The target is Toxin, a protein from Polymorphobacter; the sequence used may be only one domain of it.

Target, numbered in order along the chain: MTRYILSPLARADLDNIWEHTTKRWDDDQAETYLRMIQAAIDAVAANPRLGRLYDKVRAGYRRYRAGSHLIMYRETSDAIDIVRVLHEKMDIGSHLPDLS

Starting binder, a nanobody numbered the same way: DVQLVESGGGLVNPGGSLRLSCAASGRALSRYSMGWFRQAPGKEREFVVAISRSGSTRDAVSLEGRFTISRDNAKNTVYLQINSLRPEDTAVYYCASLYLLGPNPAYMEGSVLYWGQGTLVTVSS

Folding the sequences together gives this model.
């Protein structure tokens, strides 16, 4: 399996998703949702081309939908860098860090 | 953010036992699954054992049940009990918070949100 790295921002995103989901639903439903996100992360790590190119807005990024969230990631020479996990209604471009 | 500080490491004899502690600040540990990892000299960091928010545990198959995790949410602390210590258990041990227990122990590190700084356990030969 291809390794991936969660960026510090992606880790905070996942922590916040857990918090908001448990507040909205119960713990079991939140865990189910987060497992679906984890499965999506595993999928893009195994096949990086699954996500659509986001190059026209931010070079080097791909995006992959997981429920109501988008996994924003890029390939590095060694791994898949999971940069953000953002709600689909957010202004994605303004929340992506400058990676150059 | 949560900050994790491990303690209890040191030099121990083979066959001995050791209890590591992981104290959290910033947020309640009850909101996380928690895990212990270790990194031996010259090796990649590896999963040891984890405990879910509900108290379910998962361990690395190769460790033969010698590692037991527990949590005390009132003290905001997680523990690792290590029994029947062997020289190959010499490593830096890391406490970690996880957003869920991953399905594959070999890739449990992918679920880590926050790492502690580590505590060294040395088992004499």
């Amino acid at each position: 399996m291809t390794r991936y790295i969660l960026s510090p921002l992606a880790r905070a995103d996942l922590d916040n998703i857990w918090e908001h989901t448990t507040k909205r639903w119960d713990d079991d439903q939140a865990e189910t949702y987060l497992r679906m996100i984890q499965a999506a992360i595993d999928a893009v790590a195994a096949n990086p081309r699954l996500g659509r190119l986001y190059d026209k807005v931010r070079a080097g990024y791909r995006r992959y939908r997981a429920g109501s969230h988008l996994i924003m990631y890029r390939e590095t020479s060694d791994a898949i860098d999971i940069v953000r996990v953002l709600h689909e209604k957010m202004d994605i471009g303004s929340h992506l860090p400058d990676l150059s | 953010d949560v900050q994790l500080v491990e303690s209890g490491g040191g030099l121990v004899n083979p066959g001995g036992s050791l209890r590591l502690s992981c104290a959290a600040s910033g947020r309640a540990l009850s909101r996380y699954s928690m895990g212990w990892f270790r990194q031996a000299p010259g090796k990649e960091r590896e999963f040891v054992v984890a405990i879910s928010r509900s108290g379910s545990t998962r361990d690395a198959v190769s460790l033969e049940g010698r590692f037991t995790i527990s949590r005390d949410n009132a003290k905001n602390t997680v523990y690792l009990q290590i029994n029947s210590l062997r020289p190959e258990d010499t490593a830096v041990y890391y406490c970690a918070s996880l957003y869920l227990l991953g399905p594959n122990p070999a890739y449990m590190e992918g679920s880590v949100l926050y790492w502690g700084q580590g505590t060294l356990v040395t088992v004499s030969s």

Every structure, contact and binding effect described here is a computed estimate, not a measurement, and would need an experiment to confirm it.

Trial 1. The starting binder is the first template, meaning the best design so far. Its Glu109, in the third binding loop (CDR3), makes no steady contact with the target. What does aspartate in place of Glu109 do, keeping the negative charge on a shorter side chain?

Result: the predicted effect is positive, and the edited design becomes the template. Asp109 now forms a salt bridge with the target's Arg3. The shorter acid probably suits this spot better, since both side chains carry the same charge.

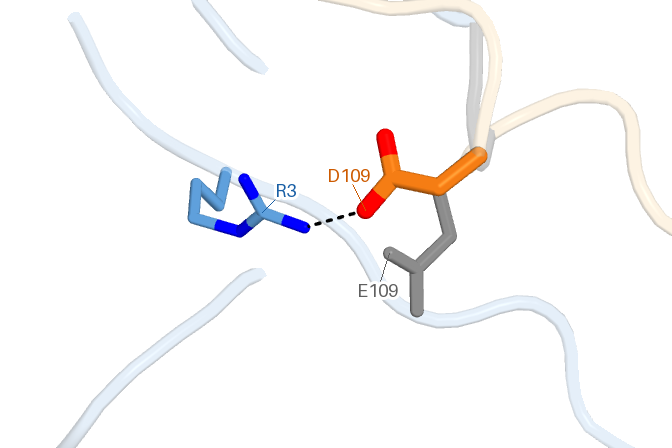
Aspartate in place of Glu109, with the old side chain gray, the new one orange and the target's Arg3 blue. These views use one predicted model apiece and draw its polar contacts as dashes; the text follows the consensus of the predictions, so the two can differ.

Trial 2. Arg58 of the binder sits in the second loop, CDR2, and has no steady target contact. How does the prediction respond to glutamate in place of Arg58, which reverses the charge?

Result: computed binding goes down, and the template stays as it was. The model does not settle on a reliable placement for the variant, so no new contacts can be read. Nor do the old contacts explain the loss, because Arg58 had none.

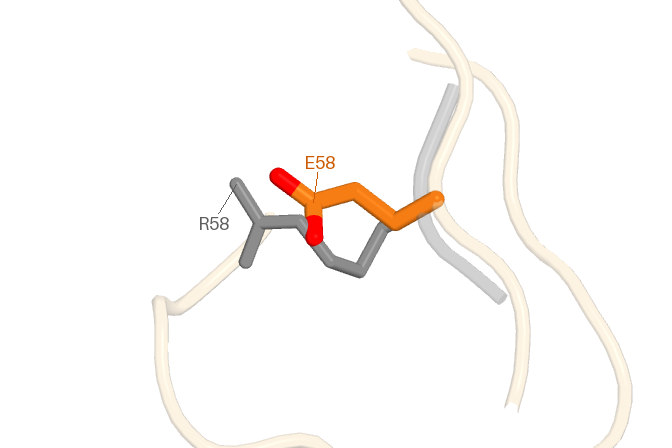
Glutamate in place of Arg58, laid onto the earlier design's pose, with no target residue close enough to be drawn.

Trial 3. Asp109 in CDR3 holds its salt bridge with the target's Arg3. Can a small, uncharged side chain do the job, with serine in place of Asp109?

Result: the edit is computed to be unfavorable, and Asp109 stays in the template. The variant's pose is too uncertain to interpret. A likely reason is charge: serine has none, so it cannot form a salt bridge with the arginine.

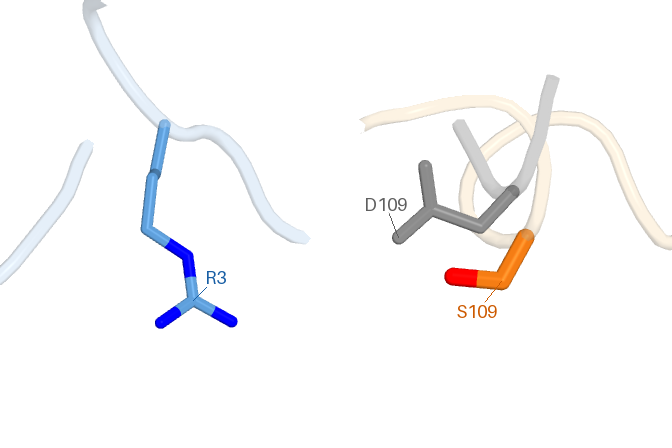
Serine in place of Asp109, near the target's Arg3.

Trial 4. Three neighbors near the end of CDR3 change together: glycine in place of Val112, glutamate in place of Leu113 and lysine in place of Tyr114. In the template, Val112 lies at the edge of the target's Leu6 and Arg11, Leu113 rests against Arg11 and Asp15, and Tyr114 hydrogen-bonds to Asp15. What does the set do?

Result: it is predicted to be strongly damaging, and the template is kept. No dependable pose emerges. Losing nonpolar side chains at 112 and 113 may contribute, but the trial cannot say which edit does the harm.

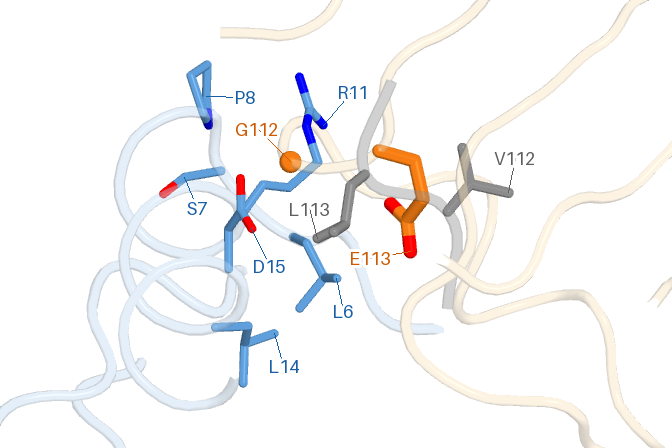
Glycine in place of Val112 and glutamate in place of Leu113, laid onto the earlier design's pose near the target's Leu6, Arg11, Leu14 and Asp15.

Trial 5. Arg53 in CDR2 packs against the target's Trp18 and forms a salt bridge with its Glu31. Would methionine in place of Arg53, still long but uncharged, serve as well?

Result: computed binding goes down sharply, and Arg53 remains. The variant has no pose firm enough to show what methionine touches. The probable cause is the missing positive charge, which leaves the target's Glu31 without its partner.

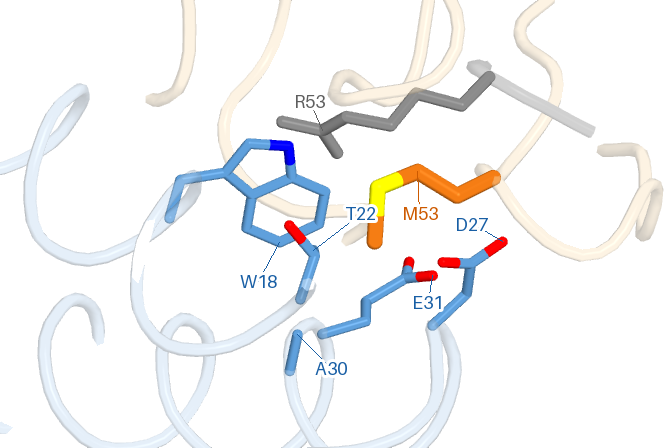
Methionine in place of Arg53, near the target's Trp18, Asp27 and Glu31.

Trial 6. Leu100 in CDR3 packs against the target's Leu34, Arg35 and Gln38. Does a larger, aromatic side chain improve that patch, with tryptophan in place of Leu100?

Result: the predicted effect is negative, so the template does not change. The model gives no trustworthy position for the tryptophan. Its bulk may simply be too much for the space that leucine fills, though without a clear pose this is only a guess.

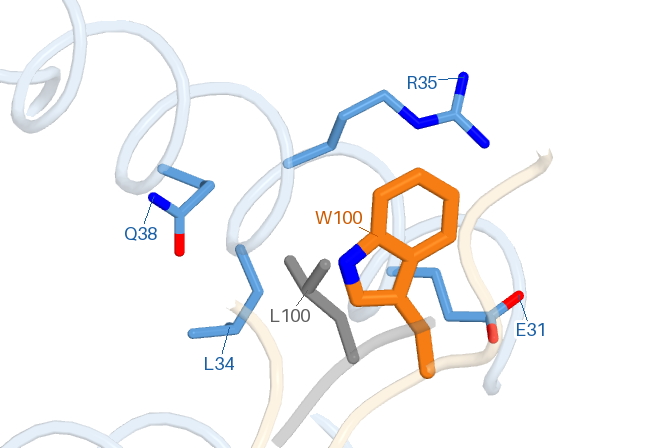
Tryptophan in place of Leu100, near the target's Glu31, Leu34, Arg35 and Gln38.

Trial 7. Leu113, part of the triple change in trial 4, is now tested alone. It still packs on the target's Arg11 and Asp15. What follows from aspartate in place of Leu113?

Result: this single edit is predicted to be damaging, and Leu113 is retained. Its pose is unclear too. Aspartate gives up leucine's nonpolar surface and places a negative charge near the target's own Asp15, which plausibly outweighs any attraction to Arg11.

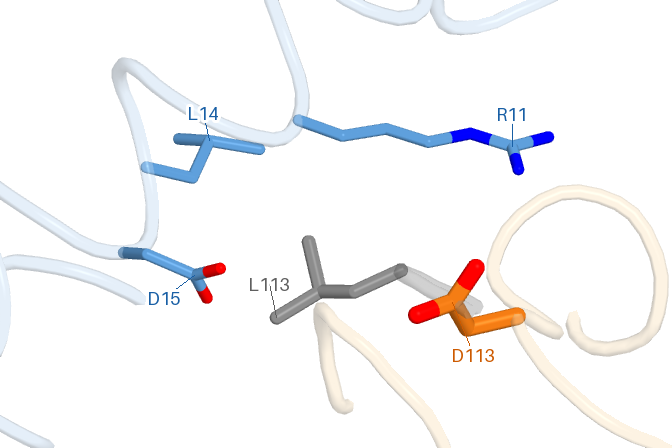
Aspartate in place of Leu113, near the target's Arg11, Leu14 and Asp15.

Trial 8. Three CDR3 positions change at once: glycine in place of Leu100, serine in place of Gly102 and aspartate in place of Gly110. Leu100 packs on the target's Leu34, Arg35 and Gln38, Gly102 lies at the margin of Arg35, and the backbone of Gly110 hydrogen-bonds to Tyr4. How does the combination fare?

Result: computed binding goes up, and all three edits enter the template. The binder shifts on the target. Gly100 and Ser102 make only slight contact with Glu31 and Arg35, while Asp110 packs on Gln38 despite lying near the like-charged Asp42. Elsewhere, the binder's Tyr32 and Tyr99 now pack on the target's Trp18, and Arg53 trades its salt bridge with Glu31 for one with Asp27. Tyr99 gives up its contacts with Leu14 and its hydrogen bond to Gln38. The added packing on Trp18 may help, but the gain belongs to the set, not to any one edit.

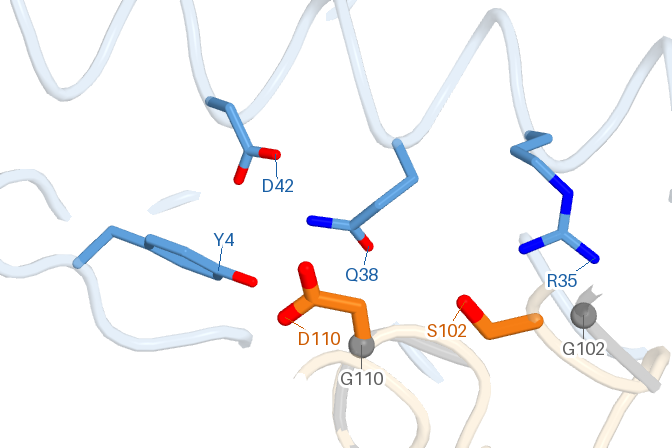
Serine in place of Gly102 and aspartate in place of Gly110, with the old binder laid onto the new pose near the target's Tyr4, Arg35, Gln38 and Asp42.

Trial 9. Tyr99 in CDR3 now packs on the target's Trp18, Leu34 and Arg35. Does its hydroxyl group matter? Phenylalanine in place of Tyr99 removes it and keeps the ring.

Result: the edit is predicted to be tolerated, with computed binding about the same, so the template keeps its tyrosine. Phe99 packs on the same three target residues. The aromatic ring therefore seems to do most of the work here.

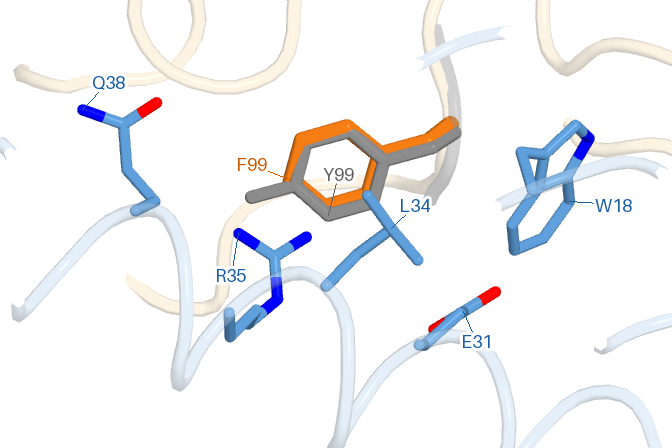
Phenylalanine in place of Tyr99, near the target's Trp18, Leu34, Arg35 and Gln38.

Trial 10. Asp110, which arrived in trial 8, packs on the target's Gln38 and sits close to the like-charged Asp42. Is a nonpolar side chain a better choice, with leucine in place of Asp110?

Result: it is computed to be unfavorable, and Asp110 stays. Yet Leu110 gains contacts, packing on the target's Tyr4, Leu6, Gln38 and Ile41, with a backbone hydrogen bond to Gln38. Tyr99 loses its packing on Arg35, but the contacts do not clearly explain why the prediction falls.

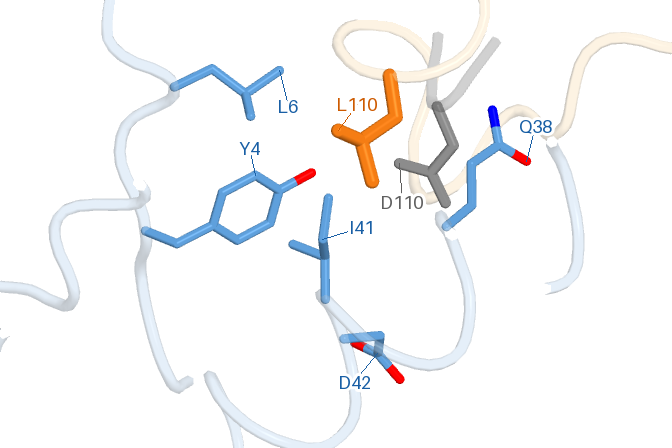
Leucine in place of Asp110, near the target's Tyr4, Leu6, Gln38, Ile41 and Asp42.

Trial 11. What happens with lysine in place of Arg31 in CDR1, together with leucine in place of Tyr99 and leucine in place of Ser111 in CDR3? Arg31 forms salt bridges with the target's Asp15 and Glu19, packs on Glu19 and makes a backbone hydrogen bond to Trp18. Tyr99 packs on Trp18, Leu34 and Arg35, and Ser111 hydrogen-bonds to Arg35.

Result: the predicted effect is strongly negative, and none of the edits is carried forward. The model offers no clear pose. Loss of the aromatic ring at 99 is one plausible contributor, but the three effects cannot be separated.

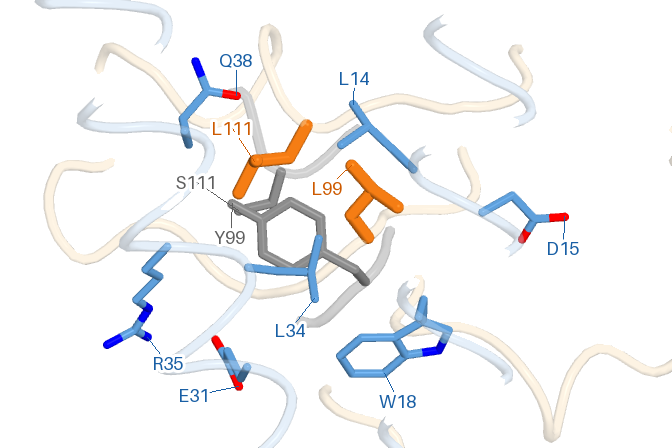
Leucine in place of Tyr99 and leucine in place of Ser111, near the target's Trp18, Leu34, Arg35 and Gln38.

Trial 12. Leu101 in CDR3 reaches the target through its backbone, which hydrogen-bonds to Glu31 and Arg35. The target has several acids nearby, so what does arginine in place of Leu101 achieve?

Result: computed binding goes down, and Leu101 remains. Arg101 does find an acid: it forms a salt bridge with the target's Asp28 and packs on Asp27 and Asp28. Its backbone keeps the bond to Glu31 but loses the one to Arg35, a loss that the new salt bridge apparently does not repay.

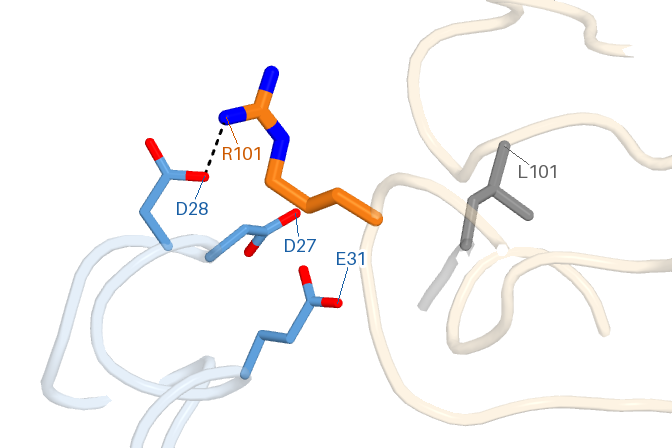
Arginine in place of Leu101, with the old binder laid onto the new pose near the target's Asp27, Asp28 and Glu31.

Trial 13. Position 99 returns, this time with a small polar side chain. Tyr99 still packs on the target's Trp18, Leu34 and Arg35. How does asparagine in place of Tyr99 compare?

Result: the edit is predicted to be severely damaging, and Tyr99 is kept. No reliable pose is available. Set beside the tolerated phenylalanine, this result suggests that the position needs an aromatic ring, which asparagine lacks.

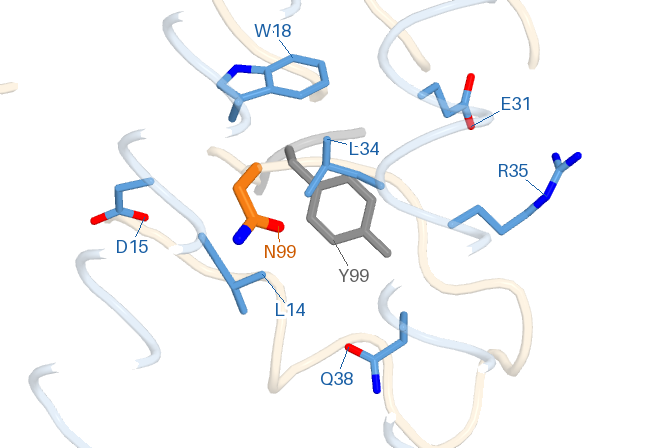
Asparagine in place of Tyr99, near the target's Leu14, Trp18, Leu34 and Arg35.

Trial 14. Tyr114, near the end of CDR3, packs on the target's Asp15 and hydrogen-bonds to it. What is the effect of isoleucine in place of Tyr114, which cannot make that bond?

Result: it is predicted to be highly advantageous, and Ile114 joins the template. Ile114 still packs on Asp15. Around it, the binder's Arg27 now packs on Glu19, while Arg31 gains a salt bridge with Asp27 and a side-chain hydrogen bond to the backbone of Thr22, giving up its contacts with Glu19. Tyr32 no longer packs on Asp15. The smaller side chain may let these neighbors resettle, though the contacts alone do not account for so large a gain.

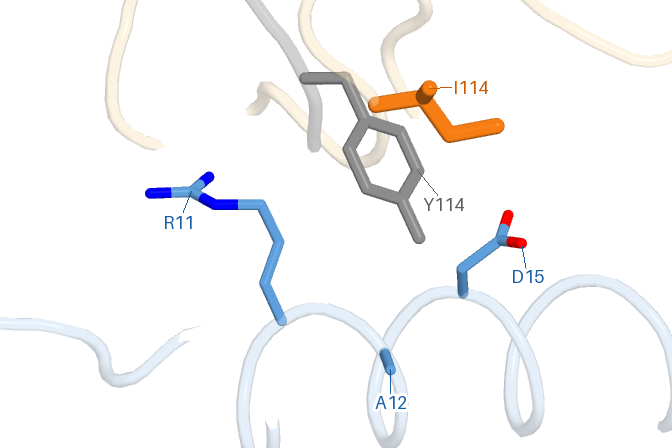
Isoleucine in place of Tyr114, near the target's Arg11, Ala12 and Asp15.

Trial 15. What do alanine in place of Arg53, asparagine in place of Leu113 and tyrosine in place of Ile114 do together? Arg53 now forms salt bridges with the target's Asp27, Asp28 and Glu31 and packs on Trp18 and Asp27. Leu113 packs on Leu14, Asp15 and Trp18, and Ile114 on Asp15.

Result: computed binding goes down by a wide margin, and the template stands. The pose is unresolved. Alanine removes a positive charge that faces three acids, a likely part of the damage, but the trial does not divide the blame.

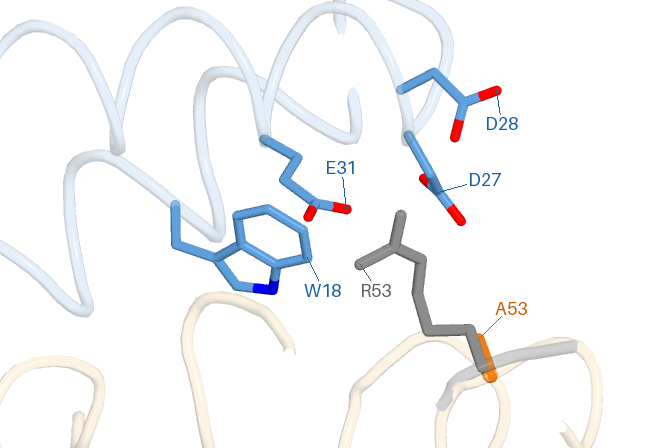
Alanine in place of Arg53, laid onto the earlier design's pose near the target's Trp18, Asp27, Asp28 and Glu31.

Trial 16. Three more CDR3 edits come as a group: isoleucine in place of Leu101, glutamate in place of Pro103 and phenylalanine in place of Leu113. Leu101 makes a backbone hydrogen bond to the target's Arg35, Pro103 only grazes Arg35, and Leu113 packs on Leu14, Asp15 and Trp18. Do they help?

Result: the set is computed to be highly unfavorable, and the template is unchanged. With no dependable pose and three edits at once, the contacts do not explain the drop.

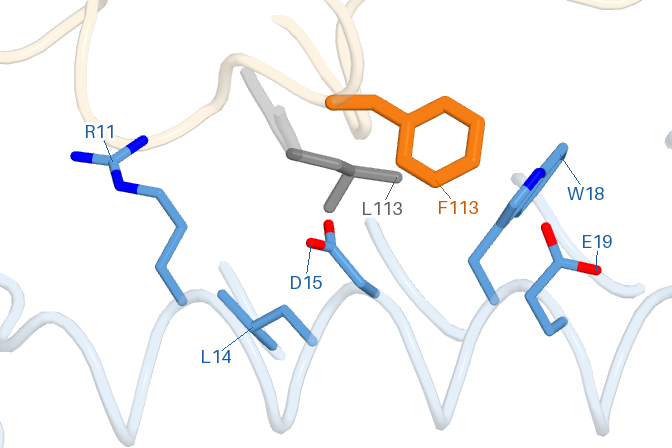
Phenylalanine in place of Leu113, near the target's Arg11, Leu14, Asp15 and Trp18.

Trial 17. Asp110 now forms a salt bridge with the target's Arg3, hydrogen-bonds to Tyr4 and packs on Gln38, still near the like-charged Asp42. What does valine in place of Asp110 do?

Result: the predicted effect is strongly negative, so Asp110 is retained. The variant's pose cannot be trusted in detail. Valine is uncharged and nonpolar, so it can replace neither the salt bridge nor the side chain's hydrogen bond, which probably matters here.

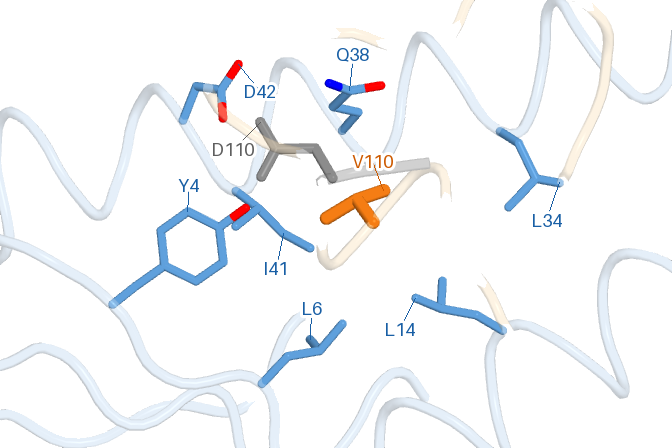
Valine in place of Asp110, near the target's Tyr4, Gln38, Ile41 and Asp42.

Trial 18. Two CDR1 edits, tyrosine in place of Arg27 and alanine in place of Tyr32, join a CDR3 edit, alanine in place of Gly100. Arg27 forms salt bridges with the target's Asp15 and Glu19 and packs on Glu19. Tyr32 hydrogen-bonds to Asp15 and packs on Trp18, while Gly100 only skims Glu31 and Arg35. How does the trio score in prediction?

Result: it is predicted to be severely damaging, and the template holds. The model finds no firm pose. Removing arginine's positive charge beside two acids may be part of the cause, but no edit is isolated.

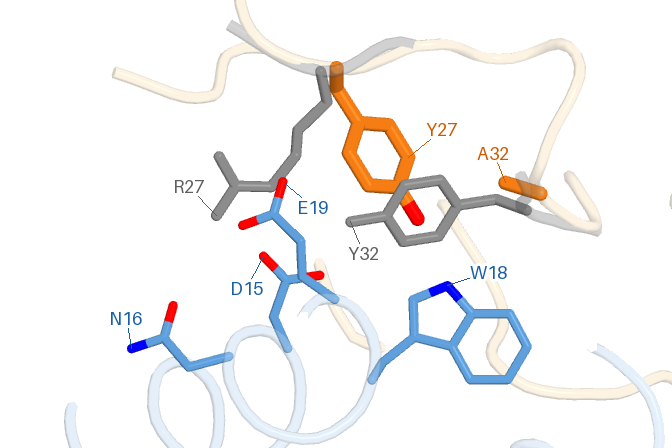
Tyrosine in place of Arg27 and alanine in place of Tyr32, laid onto the earlier design's pose near the target's Asp15, Trp18 and Glu19.

Trial 19. What comes of glutamine in place of Gly100, threonine in place of Leu101 and glycine in place of Ser102? Gly100 lies lightly against the target's Glu31 and Arg35, the backbone of Leu101 hydrogen-bonds to Arg35, and Ser102 makes slight contact with Arg35.

Result: computed binding goes down, and the template is not replaced. Gln100 packs on Glu31 and hydrogen-bonds to Arg35, but positions 101 and 102 lose their target contacts, and the binder's Arg53 loses its salt bridge with Asp28. The new contacts seem not to make up for those losses.

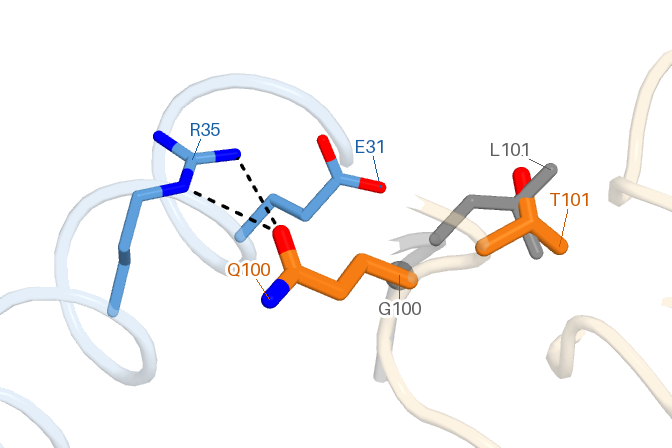
Glutamine in place of Gly100 and threonine in place of Leu101, near the target's Glu31 and Arg35.

The best design overall is the template from trial 14. It carries Gly100, Ser102, Asp109, Asp110 and Ile114, and its predicted binding is far better than that of the starting binder.

Final binder: DVQLVESGGGLVNPGGSLRLSCAASGRALSRYSMGWFRQAPGKEREFVVAISRSGSTRDAVSLEGRFTISRDNAKNTVYLQINSLRPEDTAVYYCASLYGLSPNPAYMDDSVLIWGQGTLVTVSS

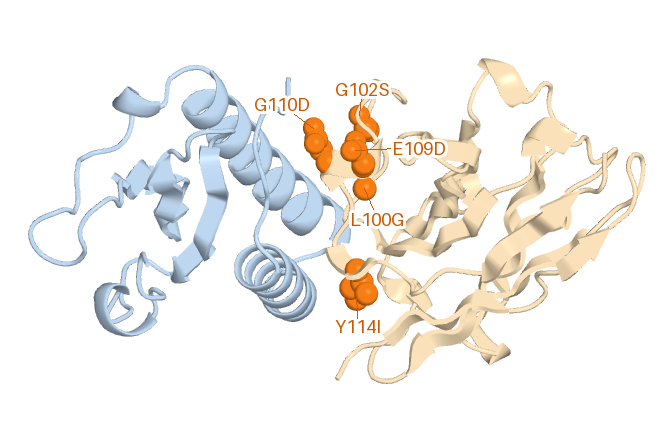
The whole final complex, with the target pale blue, the binder pale orange and the side chains that differ from the start shown as orange spheres.

What does this target want from a binder? The predictions favor positive charge against its acidic helices. Arg53 faces Asp27, Asp28 and Glu31, and losing its charge to methionine alone is strongly damaging. Arg27 and Arg31 also meet acids, but they are edited only within groups, so their separate value is less certain. An added positive charge is not automatically useful, as arginine at 101 shows.

Position 99 calls for an aromatic ring against Trp18, Leu34 and Arg35: phenylalanine is tolerated, while asparagine is severely damaging. Tyr32 also touches Trp18, though it is never tested alone. Leu113 is best left nonpolar, since aspartate there is damaging by itself; the larger phenylalanine fails only in company, so its own effect is unknown. At 114, isoleucine is strongly favored over tyrosine.

Near Arg3, the predictions favor aspartate. At 109 it beats both glutamate and serine, and at 110 both leucine and valine do worse, even though Asp42 lies close by. At 101, the backbone bond to Arg35 seems worth protecting, as both arginine and threonine lose it in designs that fare worse, the threonine alongside other edits. At 100, tryptophan is unfavorable in place of leucine, and glycine arrives in a successful group, so a small residue is a reasonable but unproven choice.

The main things to avoid are removing the charge at 53, the ring at 99 or the acid at 110, and putting an acid at 113. New contacts are also a poor guide on their own: leucine at 110 and arginine at 101 both gain some, and both are predicted to bind less well.